Student: The target is a PilT protein domain protein from Granulicella tundricola, or possibly one domain of it.

Target sequence: MDLLLDSHPMLWSMYEPERLSPSVASLIFDRTNRLFASLGSIMDISHKAAFHKLPLVGSNVYKLLEQLRKYDCTILPITQPDVLAATALPLIHGDPFDRLYIAQAQRHRLTILTKDEHMKKYDVQTIW

Starting nanobody, numbered sequentially along the chain: EVQLVESGGGLVQAGGSLRLSCVASGITLGNSIMAWYRQPPGNERDWVATILDTETDYADSVKGRFTVSRDNAKNTLYLQMNSLEPEDTATYYCWDFDDDIWGQGTLVTVSS

This is the structural model for those sequences.
Amino acid sequence: MDLLLDSHPMLWSMYEPERLSPSVASLIFDRTNRLFASLGSIMDISHKAAFHKLPLVGSNVYKLLEQLRKYDCTILPITQPDVLAATALPLIHGDPFDRLYIAQAQRHRLTILTKDEHMKKYDVQTIW
Amino acid sequence: EVQLVESGGGLVQAGGSLRLSCVASGITLGNSIMAWYRQPPGNERDWVATILDTETDYADSVKGRFTVSRDNAKNTLYLQMNSLEPEDTATYYCWDFDDDIWGQGTLVTVSS
Repeated sequence: MDLLLDSHPMLWSMYEPERLSPSVASLIFDRTNRLFASLGSIMDISHKAAFHKLPLVGSNVYKLLEQLRKYDCTILPITQPDVLAATALPLIHGDPFDRLYIAQAQRHRLTILTKDEHMKKYDVQTIW
Repeated sequence: EVQLVESGGGLVQAGGSLRLSCVASGITLGNSIMAWYRQPPGNERDWVATILDTETDYADSVKGRFTVSRDNAKNTLYLQMNSLEPEDTATYYCWDFDDDIWGQGTLVTVSS
């Protein structure tokens, strides 16, 4: 199964696995699955840290990137087709990072690991 | 629903101590990224302290006087405040990074 982590399960899988549902945790740690992460998730984390003035979290974003690479997680770049697809989605919710995750999941045929119920309203598979 | 509830604020004399609590419901705190902020009267909300896994960080104005910790058995984040000064008077908030959720705040007044 090809799985796209949004920002929350990405952070939790690295150091807070108990916040994951049992089904999500089993999917992440199953070696037969391929894990993907978006640069959009990294931007989301970085923006939140800056907005709330959290310098400790900002420095740990670079460590997160190194951990993702060590676990063979593919880091998806943000491409022009991704951006165009995200802007064309139905306006079900306004979070630009959620819309980006949905667009990348559709284009790459990925299942999104997310707890966000609004994502279920799009033509994409979600699991939590 | 995720909720954070702060308590332990009150009136204290300069040089005194207080321990603030932030009880979480709807989530398990575990090693989550949590922070304390404060909003002095008539001013913006300022960062005070962060806890990430086993790492802690503090604003320069509180280093050596404040300690952030958590008790996972009680699902509670703490801020131990020592050597309080009138400049520490503020409403104190806890914040959860993952859900971007704030508590309602607890007022600390430090009298001279």

What is the site like?

Tutor: It spans target helices bearing His8, Trp12, Tyr15, Arg19, Ile45, Lys48 and His52, and loop residues including Glu16, Leu54, Leu56 and Lys115. Every structure here, and every gain, loss or tie, is a computational estimate rather than a measurement.

Student: What happens with I27Y in the binder's CDR1 and W95G/D100N in CDR3, all together?

Tutor: The design is predicted to bind more weakly. Neither it nor the starting nanobody has a reliable pose, so contacts cannot tell us why. The start remains the incumbent, our best so far.

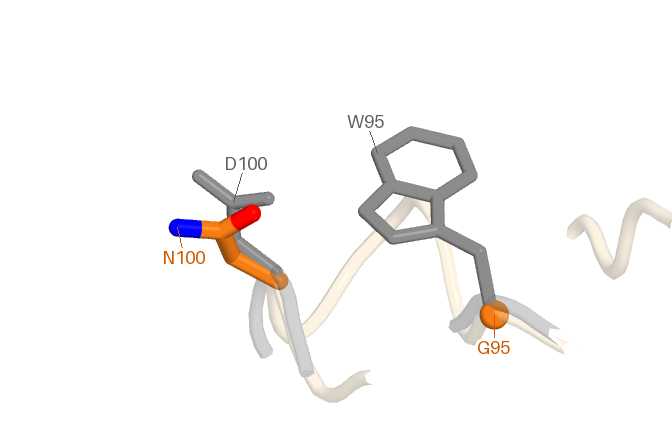
The W95G/D100N swaps, with no target residue near enough to draw; close-ups show old side chains in gray, new ones in orange and target residues in blue. The close-ups each come from a single predicted structure, whose polar contacts are dashed; the discussion ignores those that don't recur across predictions.

Student: And I33N, in CDR1?

Tutor: The modelled interface deteriorates. A hydrophobic side chain becomes a polar amide, but with the placement still uncertain, any explanation is a guess. The swap is dropped.

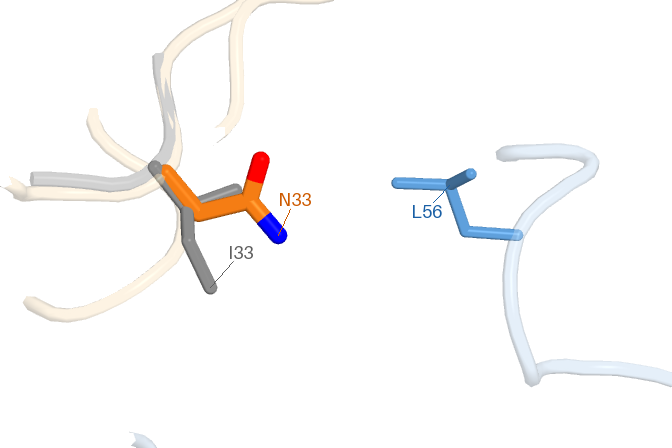
The I33N swap beside target Leu56.

Student: What about D53L, in CDR2?

Tutor: This design is predicted to bind more tightly and becomes the incumbent. A credible pose now appears, with Leu53 resting against target Trp12, Glu16 and Arg19, and a backbone hydrogen bond to Glu16. Leucine plausibly suits the indole ring and the aliphatic stems of those charged residues, whereas aspartate would be costly to bury beside another acid.

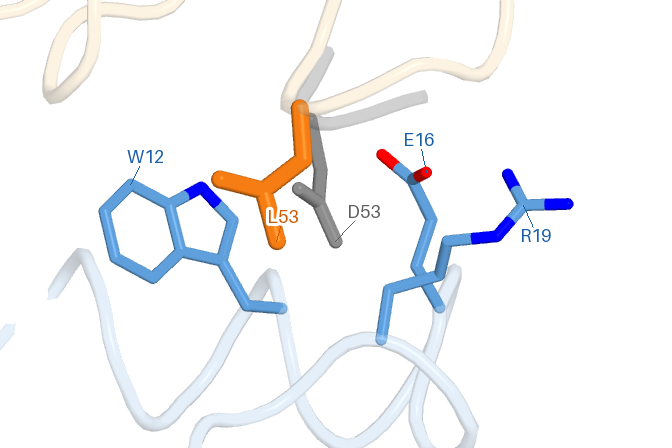
The D53L swap with target Trp12, Glu16 and Arg19.

Student: How does N31E/L52I/F97L do, with a swap in each CDR?

Tutor: Predicted binding is about the same, so the incumbent stays. Binder Asn31 touches target Trp12 and hydrogen-bonds to His8 and Lys115; Glu31 trades all that for a salt bridge to Lys115. Ile52 keeps the leucine's contact with target Tyr15 and adds Asn60. Leu97 holds target Ile45 and Lys48, but gives up the phenylalanine's packing with Leu11 and Leu54 and its backbone bond to Lys48. Other CDR2 contacts shift too, so gains and losses may cancel.

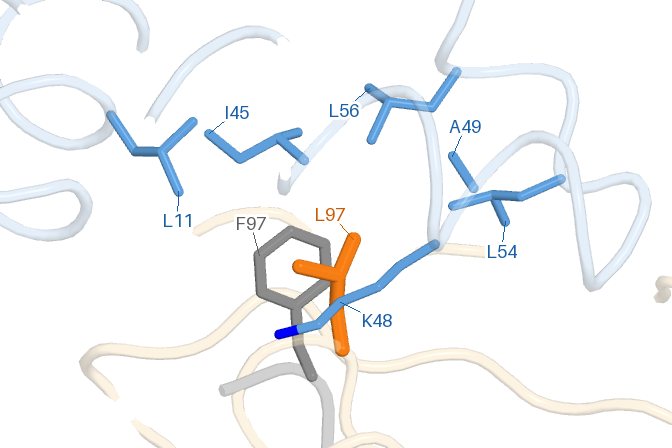
The F97L swap near target Leu11, Ile45, Lys48 and Leu54.

Student: What does A35T do, at the end of CDR1?

Tutor: Weaker binding is predicted, and the pose becomes unreliable. Binder Ala35 has no consistent contact with the target, so the cause may be indirect: a larger, branched side chain could disturb its neighbours. Alanine stays.

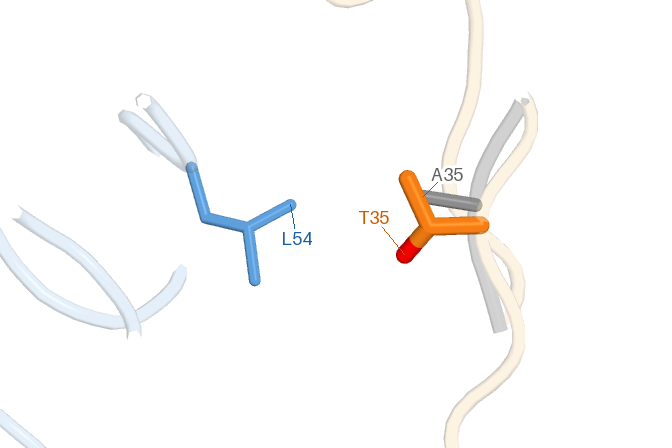
The A35T swap near target Leu54.

Student: And L53N, back in CDR2?

Tutor: The modelled interface deteriorates sharply, so leucine is retained. It lies against target Trp12, Glu16 and Arg19, while asparagine leaves no dependable pose. Asparagine is uncharged and roughly leucine's size, which suggests that removing the original aspartate's charge is not enough. This spot seems to favor a hydrophobic side chain.

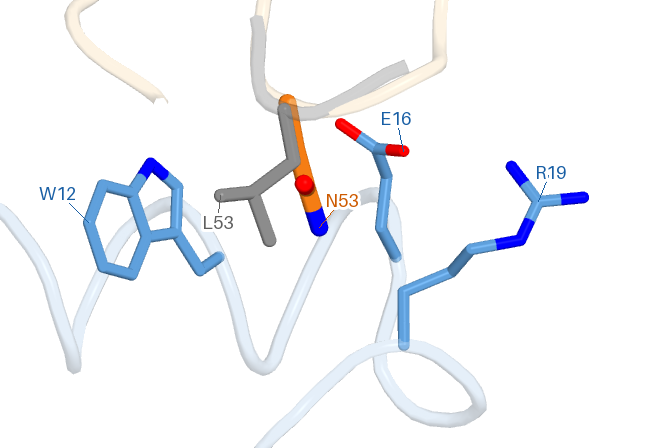
The L53N swap with target Trp12, Glu16 and Arg19.

Student: What comes of F97W, in CDR3?

Tutor: There is no appreciable change in predicted binding, and Phe97 stays. Tryptophan keeps target Ile45, Lys48 and Leu54, including the backbone bond to Lys48, and exchanges Leu11 for Val57. Meanwhile binder Ile33 loses target Leu11, and binder Asp98 loses contacts with His8 and Lys48. The larger ring appears to fit, at some cost to its neighbours.

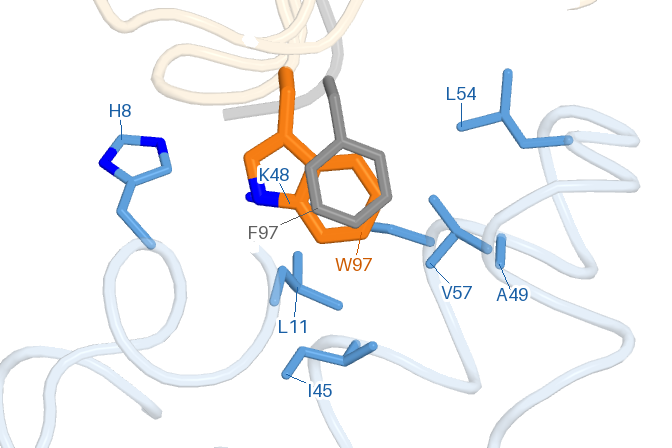
The F97W swap among target Leu11, Ile45, Lys48, Leu54 and Val57.

Student: How about N31D, in CDR1?

Tutor: The modelled interface holds steady, and the swap is not kept. Aspartate touches target Trp12 and Lys115 but lacks the asparagine's hydrogen bonds to His8 and Lys115. Either those bonds matter little, or a negative charge near the lysine compensates.

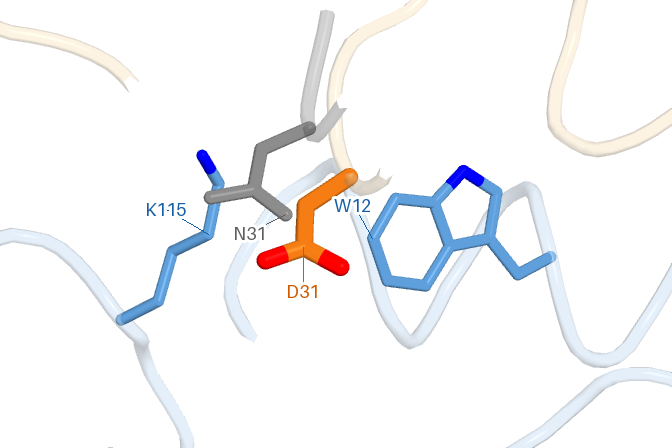
The N31D swap with target Trp12 and Lys115.

Student: What about E55W, in CDR2?

Tutor: The modelled interface improves, and Trp55 joins Leu53 in the incumbent. Binder Glu55 sits against target Glu16, putting like charges together. Tryptophan preserves the packing and backbone bond there while reaching target Tyr15 and Leu56. Relief from repulsion and added hydrophobic contact probably both help.

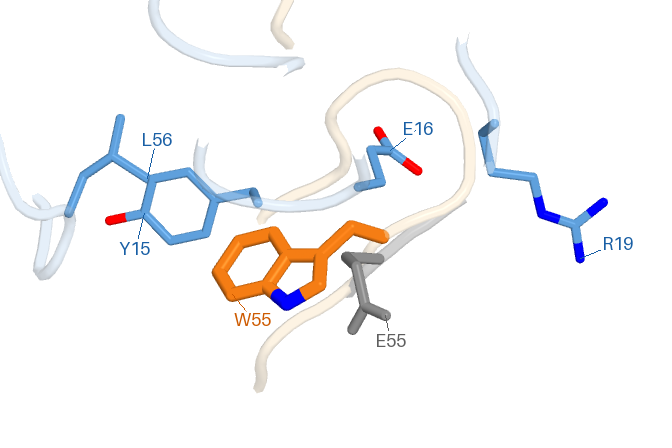
The E55W swap with target Tyr15, Glu16, Arg19 and Leu56.

Student: And I33Q, in CDR1?

Tutor: It is predicted to bind about as tightly, so Ile33 remains. Isoleucine touches target His8 and Leu11, while glutamine keeps only His8. Binder Thr50 and Leu52 also lose contact with target Leu54 and Trp12, respectively. Evidently the model can tolerate a polar side chain here.

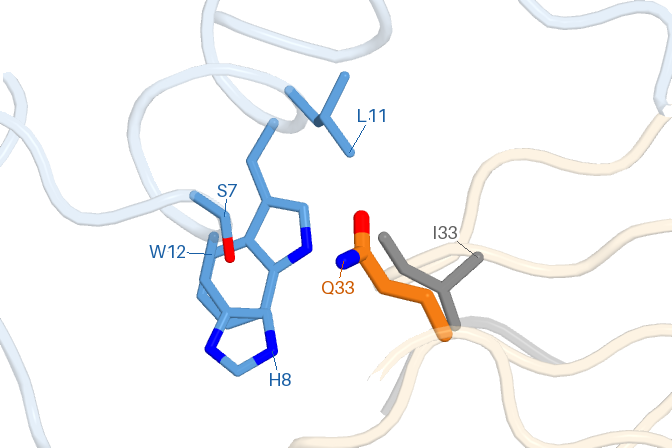
The I33Q swap near target His8, Leu11 and Trp12.

Student: What happens with N31T/S32A/T54Y, across CDR1 and CDR2?

Tutor: Tighter binding is predicted, and all three swaps carry forward. Thr31 behaves like the asparagine, with a backbone bond to target His8 and packing against Trp12 and Lys115. Ala32 just grazes His8, where serine has no lasting contact. Tyr54 keeps the backbone bond to target Glu16, but replaces the threonine's other hydrogen bonds, to Glu16 and Arg19, with packing against Arg19. Binder Leu52 lets go of target Trp12, and Leu53 of Arg19. An aromatic ring against arginine is often favorable, but no swap here can be credited separately.

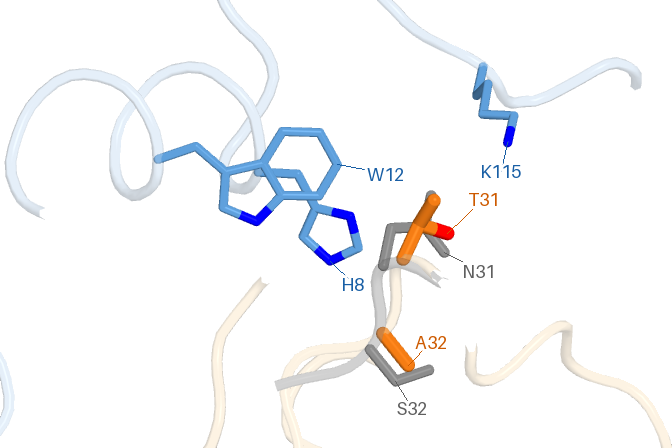
The N31T/S32A swaps with target His8, Trp12 and Lys115.

Student: What does I33L do, in CDR1?

Tutor: This design is predicted to bind more weakly and is set aside. Isoleucine now touches target His8, whereas leucine meets Leu56 instead. Binder Leu52 gains target Leu11 and Trp12, but binder Thr50 and Phe97 both lose target Leu54. Since glutamine keeps His8 and is tolerated, shape may matter more here than hydrophobicity.

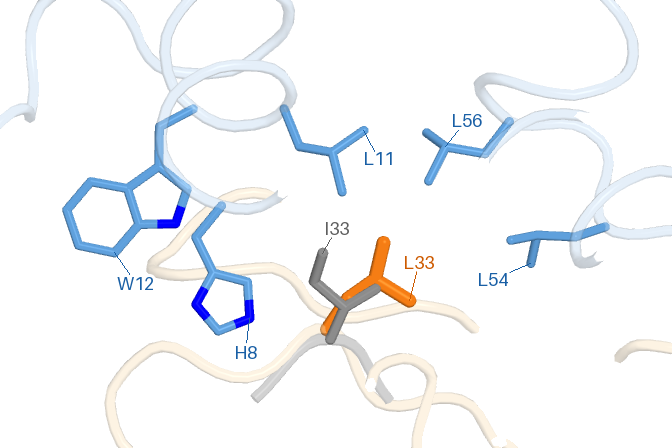
The I33L swap among target His8, Leu11, Trp12, Leu54 and Leu56.

Student: And W55E, restoring the original CDR2 residue?

Tutor: Predicted binding is much weaker, so Trp55 stays. Glutamate still touches target Leu56, and gains a hydrogen bond to Asn60 and a salt bridge to Lys63. However, the tryptophan's contacts with target Tyr15 and Glu16 vanish, as does the salt bridge from binder Glu44 to target Lys53. The new polar pairings apparently cannot replace a broad ring and its backbone bond.

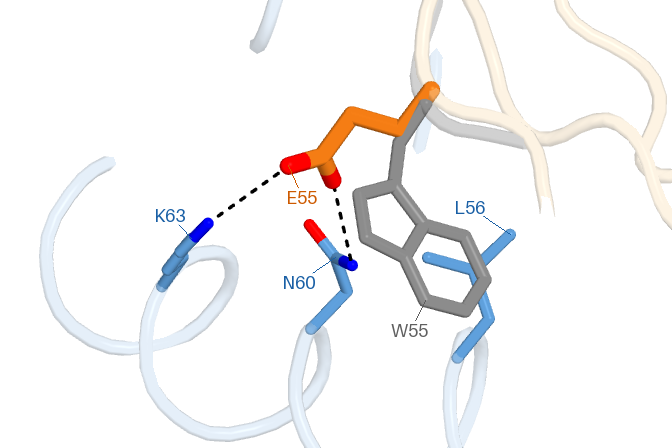
The W55E swap with target Leu56, Asn60 and Lys63.

Student: How does T31D fare, in CDR1?

Tutor: The modelled interface is essentially unchanged in quality, and Thr31 is kept. Aspartate retains target Trp12 and forms a salt bridge to Lys115, but loses the backbone bond to His8. Once again, an acid at this position brings no net gain.

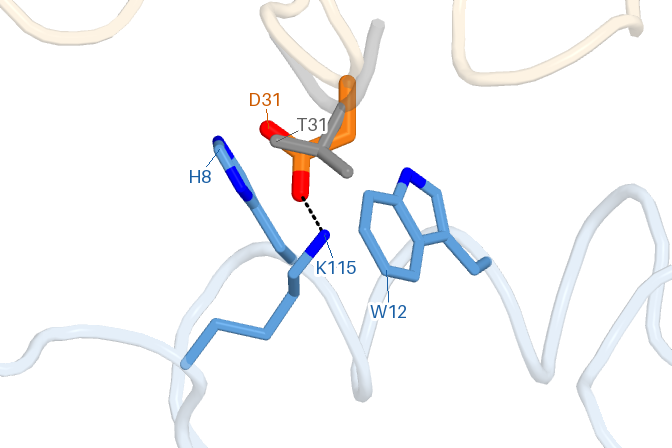
The T31D swap with target His8, Trp12 and Lys115.

Student: What about F97I, in CDR3?

Tutor: The design is predicted to bind far more weakly and is dropped. Phenylalanine nestles against target Ile45, Lys48 and Leu54, with a backbone bond to Lys48; with isoleucine, no trustworthy pose remains. Tryptophan is tolerated, as is leucine alongside other swaps, so a ring may not be essential. Isoleucine's branching next to the backbone could be the difficulty.

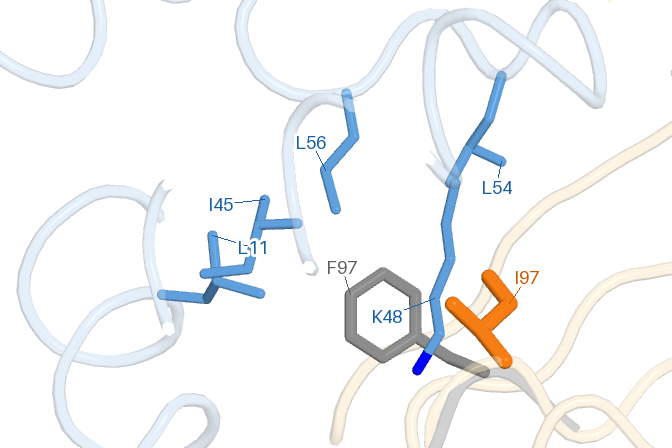
The F97I swap near target Leu11, Ile45, Lys48 and Leu54.

Student: And L29I/L53F/W55R, across CDR1 and CDR2?

Tutor: Together they make the modelled interface deteriorate, so the incumbent stands. Binder position 29 makes no regular contact either way. Phe53 keeps target Trp12 and reaches His8, but loses the leucine's packing and backbone bond with Glu16. Arg55 retains target Glu16 and Leu56 but loses Tyr15, and forms no salt bridge despite the nearby acid. Binder Thr31 also loses target Trp12, while binder Thr50 and Phe97 gain Leu56 and Leu11, respectively. Disturbed CDR2 packing is a plausible cause, though no single swap can be blamed.

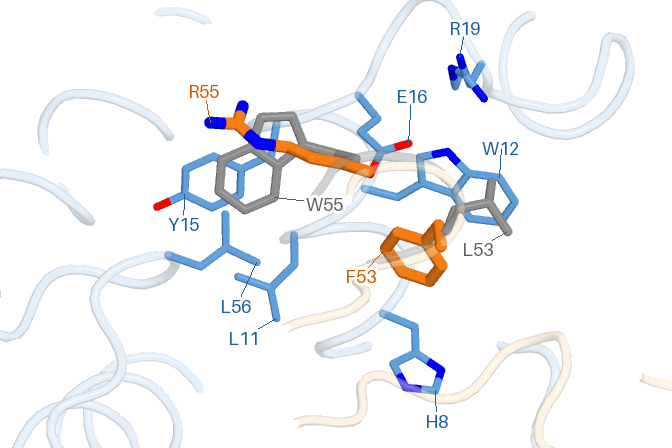
The L53F/W55R swaps with target His8, Trp12, Tyr15, Glu16 and Leu56.

Student: Which design is best overall?

Tutor: The one carrying N31T/S32A/D53L/T54Y/E55W. It is predicted to bind far more tightly than the start, although confidence in its interface is only moderate.

Final sequence: EVQLVESGGGLVQAGGSLRLSCVASGITLGTAIMAWYRQPPGNERDWVATILLYWTDYADSVKGRFTVSRDNAKNTLYLQMNSLEPEDTATYYCWDFDDDIWGQGTLVTVSS

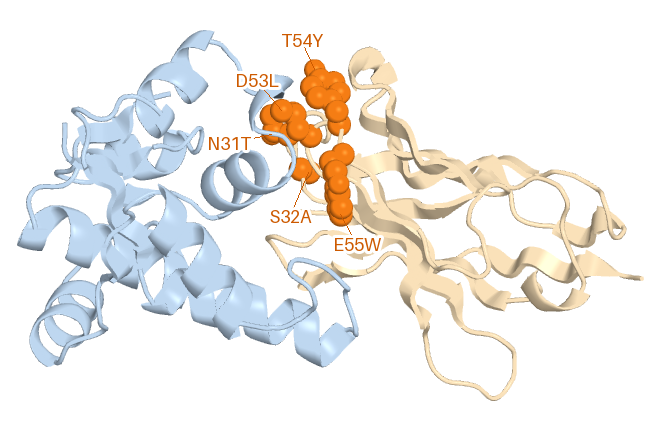
The whole final complex, with the target in pale blue, the binder in pale orange and the side chains that differ from the start as orange spheres.

Student: So what does this target want from a binder?

Tutor: The predictions favor a hydrophobic and aromatic CDR2 over target Trp12, Tyr15, Glu16, Arg19 and Leu56, with backbone bonds to Glu16. Leucine at binder position 53 and tryptophan at 55 have the clearest support, while Tyr54 arrives only with other swaps.

In CDR3, they favor phenylalanine or tryptophan at 97, against target Ile45, Lys48 and Leu54. Binder Trp95, Asp100 and framework Tyr37 and Trp102 surround target His52, and binder Glu44 pairs with target Lys53, though none is tested alone. In CDR1, position 31 accepts small polar or acidic side chains, and 33 accepts isoleucine or glutamine.

The predictions disfavor aspartate or asparagine at 53, glutamate at 55, isoleucine at 97, leucine or asparagine at 33 and threonine at 35. They also warn against trading close packing and backbone bonds for a new salt bridge.